User: Which surface does this minibinder cover on its target, a complement inhibitor SCIN family protein from Lentilactobacillus sp. SPB1-3?

Target sequence: MKISKYVLTGVAAMLLGITAIANTPTNTQASSAVPARMQHRWKANKWGINYHLNCYKYHANFYDGRWHKLYYTRINTNTFTANPKGNAYNGITIKYKGHHNMTVLYDVAHLHFYR

Starting binder sequence: SPEREDLAEQAVHQMMRARRYNEPPEKRRKLFADLKEKVKDHPDLAPALDKAIEKFEGGTEEEIAEAYAELIRVAQ

Here is the predicted structure of the unmutated complex.
């Protein structure tokens, strides 16, 4: 087996037409901040899996069966990607929809988060 | 059909996650059995799922990705 779950993630995103774009802000690793309206504990349930997304100013803790610490890149006012440190491919794309609604693209899954 | 699309998304998502986490064989077998049961009444999904499982266990990265793409495509 050569590698890479990262390659598979890229292919899946391409198939769905939504991409988690990596970004780079400039230099190093600084996480973007998310606004206070996102900084809550969010939940989603799909396919019998209870997902959690606990958003803090500069990082989120995401649960999909295991916990992941993710760091943000702003795409626009209401859209962020969030990825593990040093890894632009195993992340999620978060779209804030309103005070109780946030959608997340994770691999091929569209998850509806609420609080 | 929204139900078929949801089943295909579920299958691909759970298989990608199982591979990302390198789940042990017994957990993989349970996952595959559960997915096969969910698609058993969808004649176009069942063969595509069987192929994706085959490639999961013995295919190259490209073959696995192609099998996932086909499963999503046939569900549309």
């Amino acid at each position: 087996m050569k590698i890479s779950k990262y390659v598979l993630t890229g292919v899946a995103a391409m198939l769905l037409g939504i991409t988690a774009i990596a970004n780079t802000p400039t230099n190093t690793q600084a996480s973007s901040a998310v606004p206070a309206r996102m900084q809550h504990r969010w939940k989603a349930n799909k396919w019998g899996i209870n997902y959690h997304l606990n958003c803090y100013k500069y990082h989120a803790n995401f649960y999909d069966g295991r916990w992941h610490k993710l760091y943000y890149t702003r795409i626009n006012t209401n859209t962020f990607t969030a990825n593990p440190k040093g890894n632009a491919y195993n992340g999620i794309t978060i779209k804030y929809k309103g005070h109780h609604n946030m959608t997340v693209l994770y691999d091929v899954a569209h998850l509806h988060f609420y609080r | 059909s929204p139900e078929r699309e949801d089943l295909a998304e579920q299958a691909v998502h759970q298989m990608m996650r199982a591979r990302r986490y390198n789940e042990p064989p017994e957990k993989r077998r349970k996952l595959f059995a559960d997915l096969k049961e969910k698609v058993k009444d969808h004649p176009d999904l069942a063969p595509a799922l069987d192929k994706a499982i085959e490639k999961f266990e013995g295919g190259t990265e490209e073959e696995i990705a192609e099998a996932y793409a086909e499963l999503i495509r046939v569900a549309q």

Expert: It covers a patch of strands and loops, where the target's aromatic Trp47, Tyr51 and Tyr106 and nonpolar Val108 lie alongside its charged Asp64, Arg66 and Asp107. The 76-residue binder meets this surface mainly through helix 1. All structures and binding outcomes here are computational estimates, and none has been measured. Each step is compared with the template, the best design up to that point.

User: The first step is D6R+A69L. What do the old residues touch, and what happens?

Expert: Asp6 in helix 1 hydrogen-bonds to and rests against target Trp47, while Ala69 in helix 4 grazes target Leu15. The variant is predicted to bind far worse, and no reliable arrangement of the complex emerges. Reversing the charge beside Trp47 may be responsible, but the two substitutions cannot be separated.

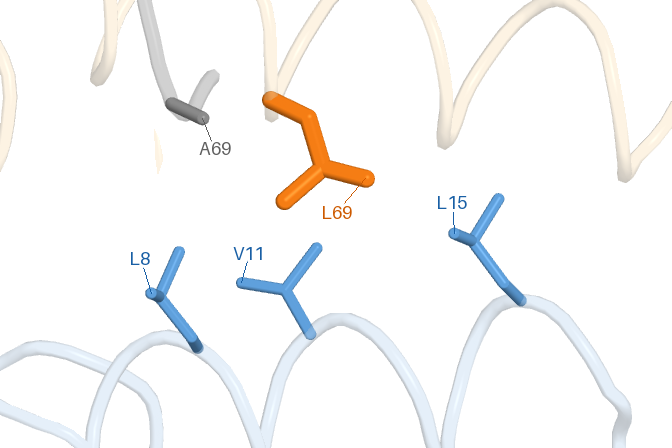
A69L near target Leu8, Val11 and Leu15, with the old side chain gray, the new one orange and target residues blue. In every panel, a dashed line is a polar contact in that particular model; the text goes by what most predictions agree on, which may be fewer bonds.

User: What about R17M+E61D?

Expert: Arg17 in helix 1 hydrogen-bonds to the backbone of target Asp64, and Glu61 in helix 4 lies against target Leu8. Predicted binding is about the same, so the template stays. The binder shifts: Met17 rests on target Asp64, Asp61 skims target Leu15 and Leu16, and Tyr21 gains a backbone hydrogen bond with target Arg66. These contacts may offset those lost.

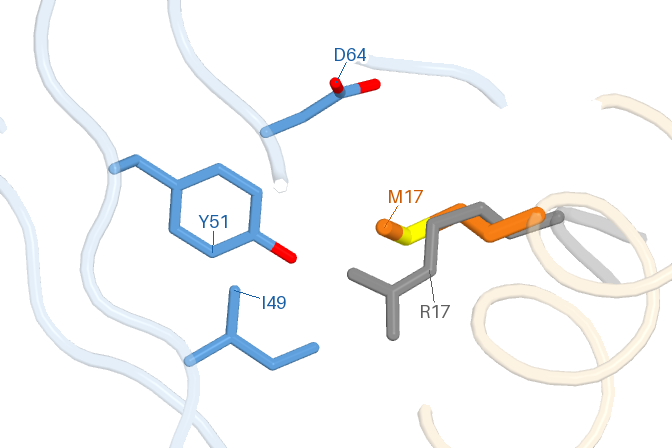
R17M beside target Ile49, Tyr51 and Asp64.

User: And H13I?

Expert: His13, midway along helix 1, nestles among target Trp47, Tyr106 and Ala109 and hydrogen-bonds to target Tyr51. Isoleucine is predicted to impair binding. The binder can no longer be placed with confidence, plausibly because a branched hydrocarbon supplies neither the flat ring nor the hydrogen bond.

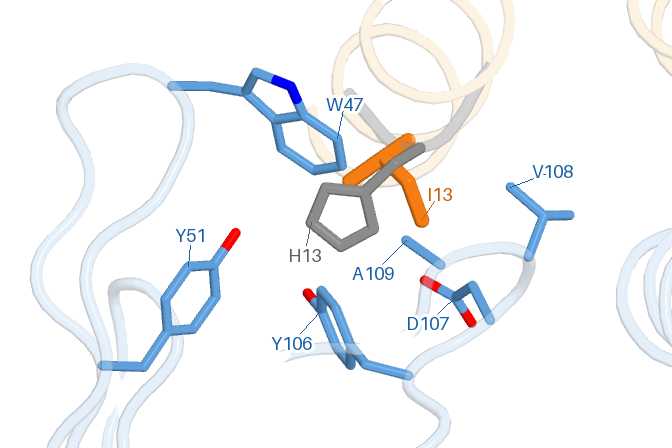
H13I among target Trp47, Tyr51, Tyr106 and Ala109.

User: What does Q14K+E23D do?

Expert: Gln14 in helix 1 only brushes target Ile49, and Glu23, in the following loop, forms a salt bridge with target Arg66. The pair brings a predicted gain and becomes the template. Lys14 lies against target Trp47 and hydrogen-bonds to its backbone, Arg17 gains contact with target Ile49, and Asp23 has no lasting partner. The new contacts may outweigh the lost bridge, though neither substitution is tested alone.

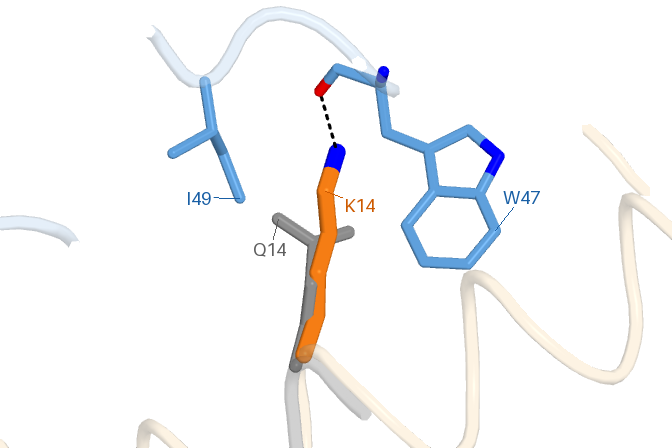
Q14K beside target Trp47 and Ile49.

User: Suppose K14R comes next.

Expert: It replaces the lysine that leans on target Trp47 and bonds to its backbone. This design is predicted to bind worse. The binder moves, and Arg14 finds no stable contact. Positive charge alone seems insufficient, and the broad guanidinium group may fit less well than lysine's compact tip.

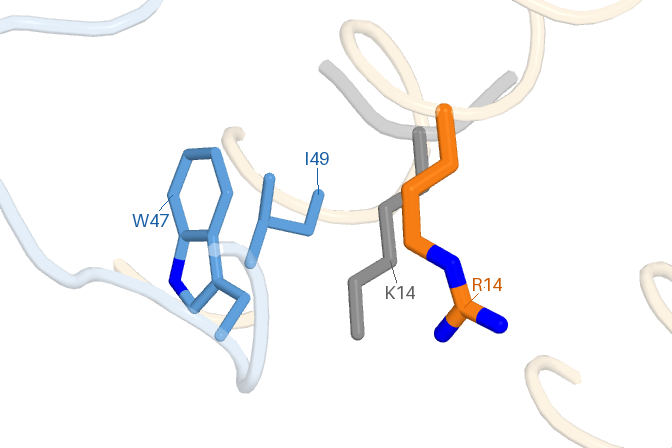
K14R with target Trp47 and Ile49.

User: How does A65F fare?

Expert: Ala65 in helix 4 sits against target Ala12. The substitution leaves predicted binding essentially unchanged and is not kept. With the binder repositioned, Phe65 meets target Val11 and Ile72 meets target Val7, apparently trading one nonpolar fit for a comparable one.

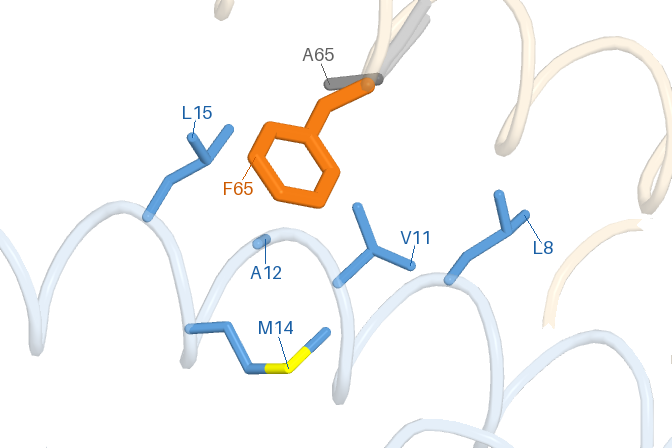
A65F near target Val11, Ala12 and Leu15.

User: What happens with D6E?

Expert: Asp6 both presses against target Trp47 and hydrogen-bonds to it. The predicted loss is large. Glu6 keeps a hydrogen bond, but the packing disappears and the binder shifts. Since the charge is the same, the extra methylene probably spoils a closely spaced fit.

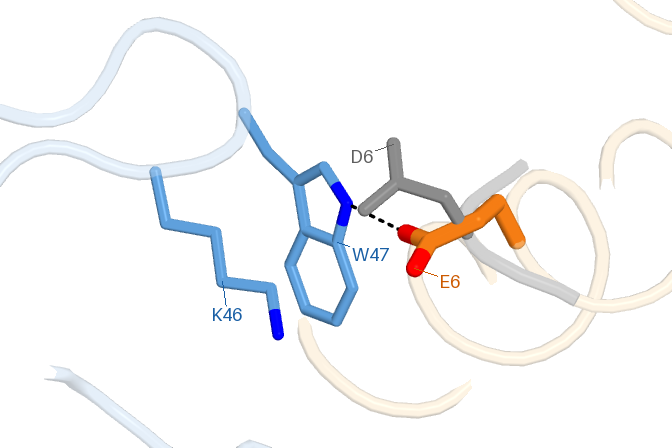
D6E beside target Lys46 and Trp47.

User: And R17K?

Expert: In this template, Arg17 touches target Ile49 and bonds to the backbone of target Asp64. Lysine is predicted to bind about equally well, so arginine stays. The binder adjusts, with Lys17 keeping the backbone bond and resting on Asp64 instead of Ile49. Together with the methionine variant, this suggests a position tolerant of long, flexible side chains.

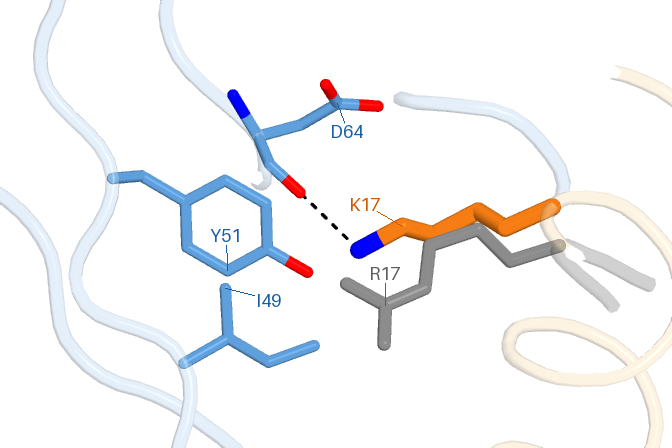
R17K near target Ile49, Tyr51 and Asp64.

User: The next step is V12K. What follows?

Expert: Val12 in helix 1 makes a nonpolar contact with target Val108. Lysine is predicted to stabilize the complex and joins the template. Lys12 lies along target Val108 and Asp107 and forms a salt bridge with the latter. As the binder shifts, Glu9 reaches target Val108, His13 hydrogen-bonds to target Asp107, and Arg20 gives up its own bridge to Asp107 while gaining contact with target Asn90. Lysine likely suits this spot because its hydrocarbon stem preserves packing while its tip pairs with the acid.

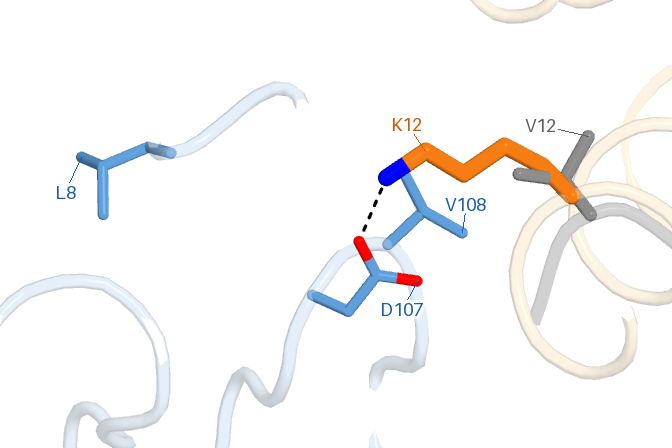
V12K with target Leu8, Asp107 and Val108.

User: What about M16R, one helical turn along?

Expert: Met16 rests against target Asp107. Arginine there is predicted to destabilize the complex. Arg16 keeps that contact and forms a salt bridge with Asp107, but Lys12 loses its bridge and Glu9 leaves target Val108. The two positive side chains appear to compete for one carboxylate.

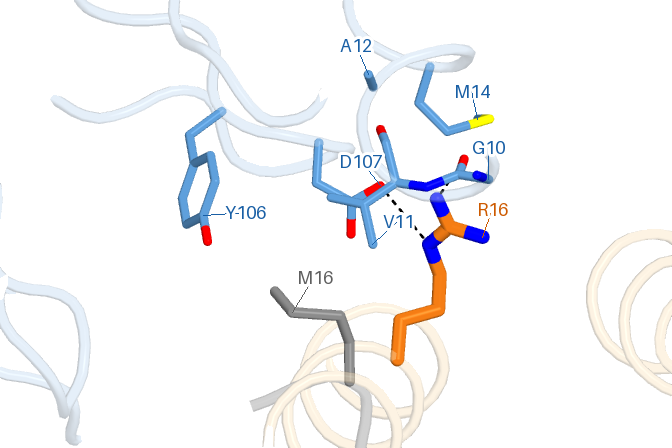
M16R near target Met14, Tyr106 and Asp107.

User: How does D34N compare?

Expert: Asp34 in helix 2 has no persistent contact with the target. The prediction shows no appreciable change, and the template stands. Asn34 makes no lasting contact either, which probably explains why removing the charge matters so little.

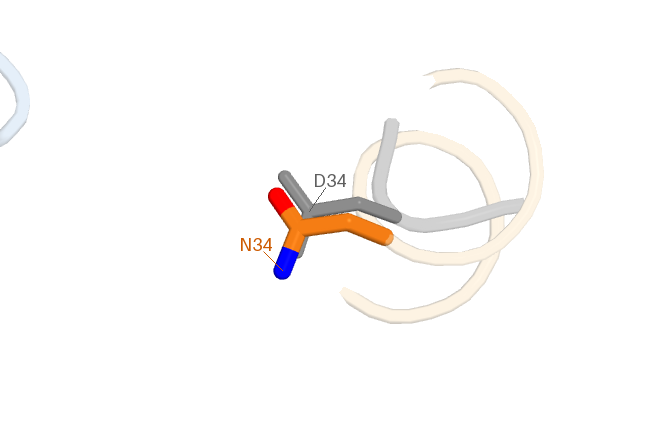
D34N, with no target residue close enough to be drawn.

User: What comes of M16R+E61D?

Expert: Met16 touches target Asp107, while Glu61 has no regular target partner in this template. The result is a predicted loss. Arg16 forms a salt bridge with Asp107, Lys12 again loses its own, and Asp61 stays unengaged. This resembles M16R alone and fits the same competition.

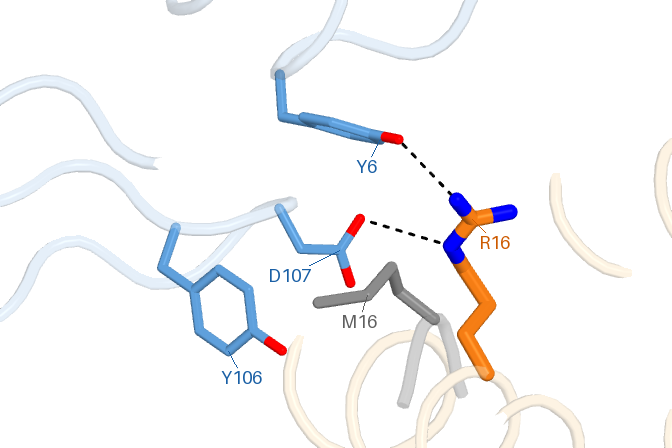
M16R with target Tyr6, Tyr106 and Asp107.

User: And Q10F?

Expert: Gln10 in helix 1 lies against target Trp47. Phenylalanine is predicted to impair binding severely. No dependable placement of the binder emerges, so there are no new contacts to interpret. A rigid, bulky ring may simply not fit where glutamine does, even beside an aromatic partner.

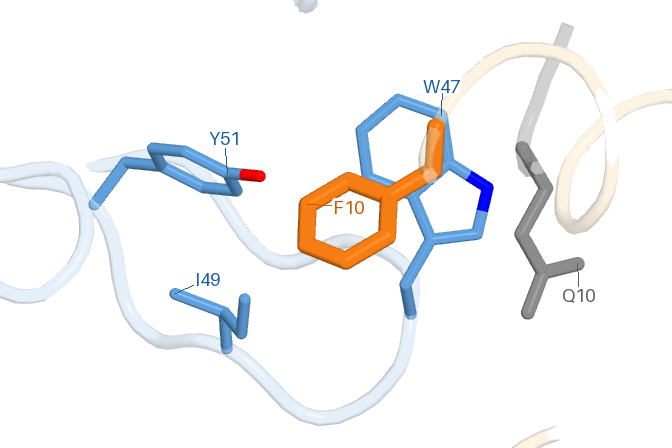
Q10F near target Trp47, Ile49 and Tyr51.

User: What is the prediction for M16R+K51V?

Expert: Met16 leans on target Asp107, and Lys51 in helix 3 holds no steady contact with the target. This pair is predicted to bind worse. Arg16 packs and pairs with Asp107, the Lys12 bridge disappears, and Val51 adds no contact. Competition for the acid is again the likely explanation.

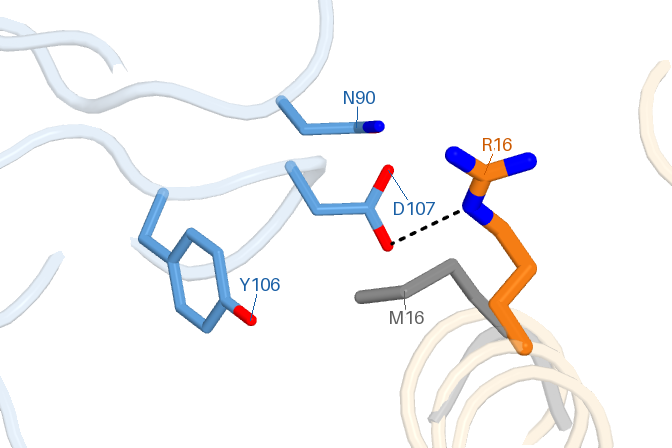
M16R beside target Asn90, Tyr106 and Asp107.

User: How about K14L?

Expert: Lys14 now lies across target Trp47 and Ile49, still bonded to the Trp47 backbone. Leucine is predicted to impair binding. It only grazes Ile49, although Arg17 picks up packing against target Asp64. With arginine also disfavored, this position seems to suit lysine's combination of slender reach and a hydrogen-bonding tip.

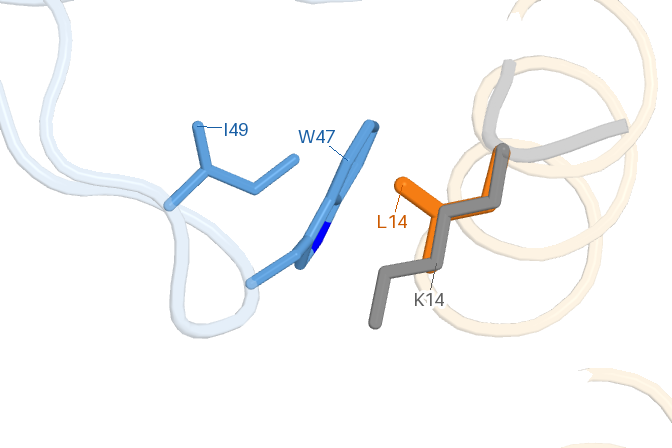
K14L beside target Trp47 and Ile49.

User: What does M16R+F32Y give?

Expert: Met16 contacts target Asp107, whereas Phe32 in helix 2 has no sustained target contact. Here there is a large predicted loss. Arg16 packs and pairs with Asp107 as Lys12 loses its bridge, Glu9 leaves target Val108, and Arg20 leaves target Asn90. Tyr32 gains no partner. Its hydroxyl might disturb the binder's own packing, but the contacts do not fully explain the size of the drop.

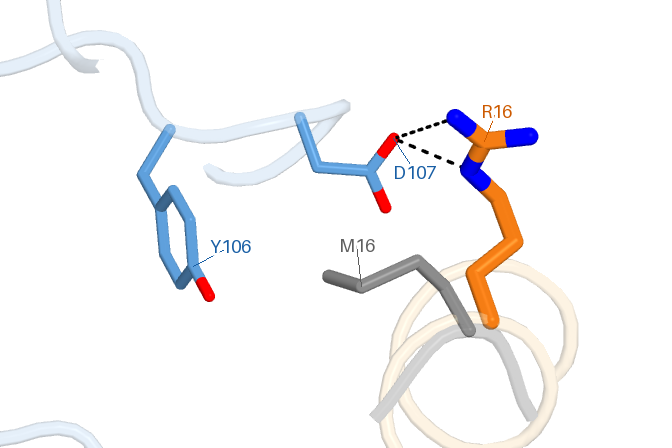
M16R with target Tyr106 and Asp107.

User: And K12V+E62P?

Expert: Lys12 rests on target Val108 and Asp107 and bridges to the acid, while Glu62 in helix 4 has no stable target partner. The combination is predicted to destabilize the complex greatly. Val12 retains only Val108, Glu9 loses that same partner, and His13 loses its bond to target Asp107. The shifted binder regains the Arg20 bridge to Asp107 and sets Met16 against target Met14 and Ala65 against target Leu15, which Pro62 also brushes. Losing the lysine probably matters, but proline may also strain its helix.

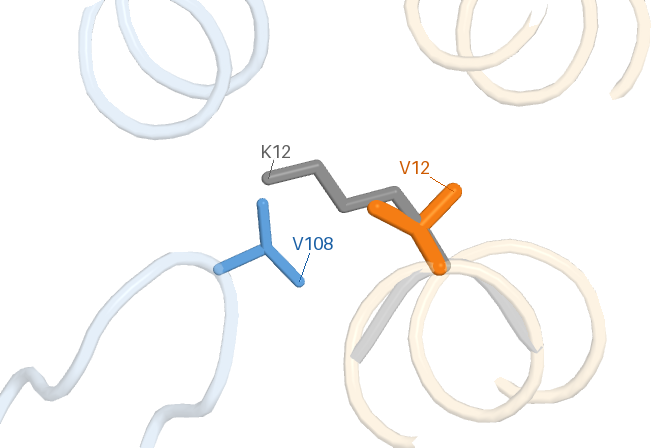
K12V beside target Val108, with the old binder laid onto the new pose.

User: What happens with I72L?

Expert: Ile72 in helix 4 makes no consistent contact with the target. Leucine is predicted to improve binding and is carried forward. Leu72 settles against target Tyr6. Moving the side chain's branch farther from the backbone may let it meet the aromatic ring.

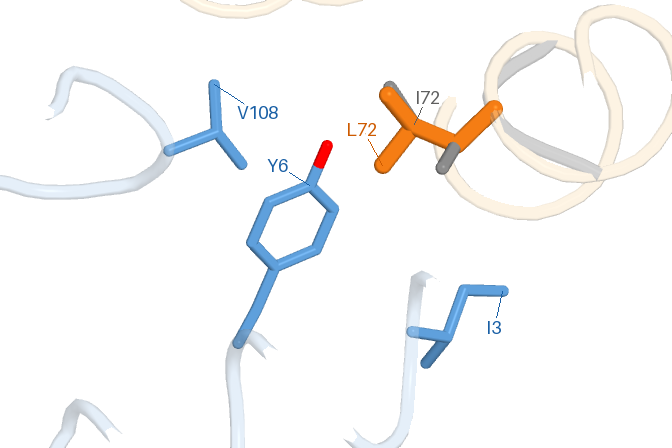
I72L near target Ile3, Tyr6 and Val108, with the old binder laid onto the new pose.

User: Which design is best overall?

Expert: The one carrying V12K+Q14K+E23D+I72L. It is predicted to bind far better than the starting binder, with a confidently modelled interface.

Final binder sequence: SPEREDLAEQAKHKMMRARRYNDPPEKRRKLFADLKEKVKDHPDLAPALDKAIEKFEGGTEEEIAEAYAELLRVAQ

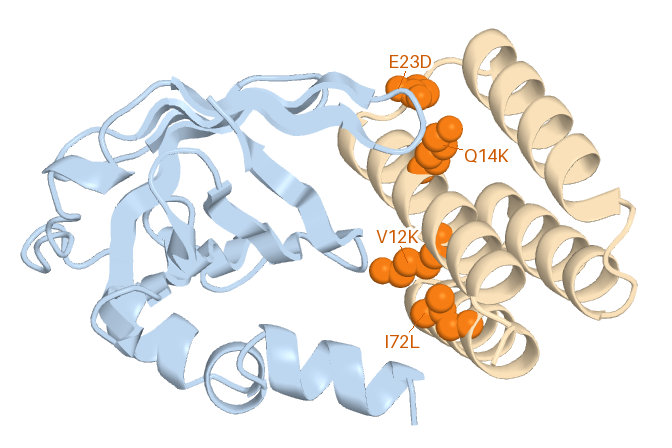
The whole final complex, with the target pale blue, the binder pale orange and side chains that differ from the start as orange spheres.

User: So what does this target want from a binder?

Expert: The predictions favor a helix that surrounds target Trp47 with closely fitting side chains: a short acid at binder position 6, glutamine rather than a bulky ring at 10, and lysine at 14 to reach the backbone. Histidine is favored at 13, where it sits among aromatics and hydrogen-bonds to target Tyr51 and Asp107. That acid is best served by lysine at 12, with neutral methionine at 16.

Leucine at 72 is favored against target Tyr6, which binder Glu9 also touches and hydrogen-bonds to. Binder Arg20 bonds to target His68 and Tyr106, and binder Tyr21 to target Asp64, Arg66 and His68, though no step tests positions 9, 20 or 21. Positions 17, 34 and 65 appear tolerant of the substitutions tried.

The predictions argue against lengthening the acid at 6, placing phenylalanine at 10 or isoleucine at 13, exchanging lysine at 14 for arginine or leucine, and adding a rival positive charge at 16. They favor new contacts that complement the existing ones, so a fresh salt bridge needs weighing against whatever it displaces.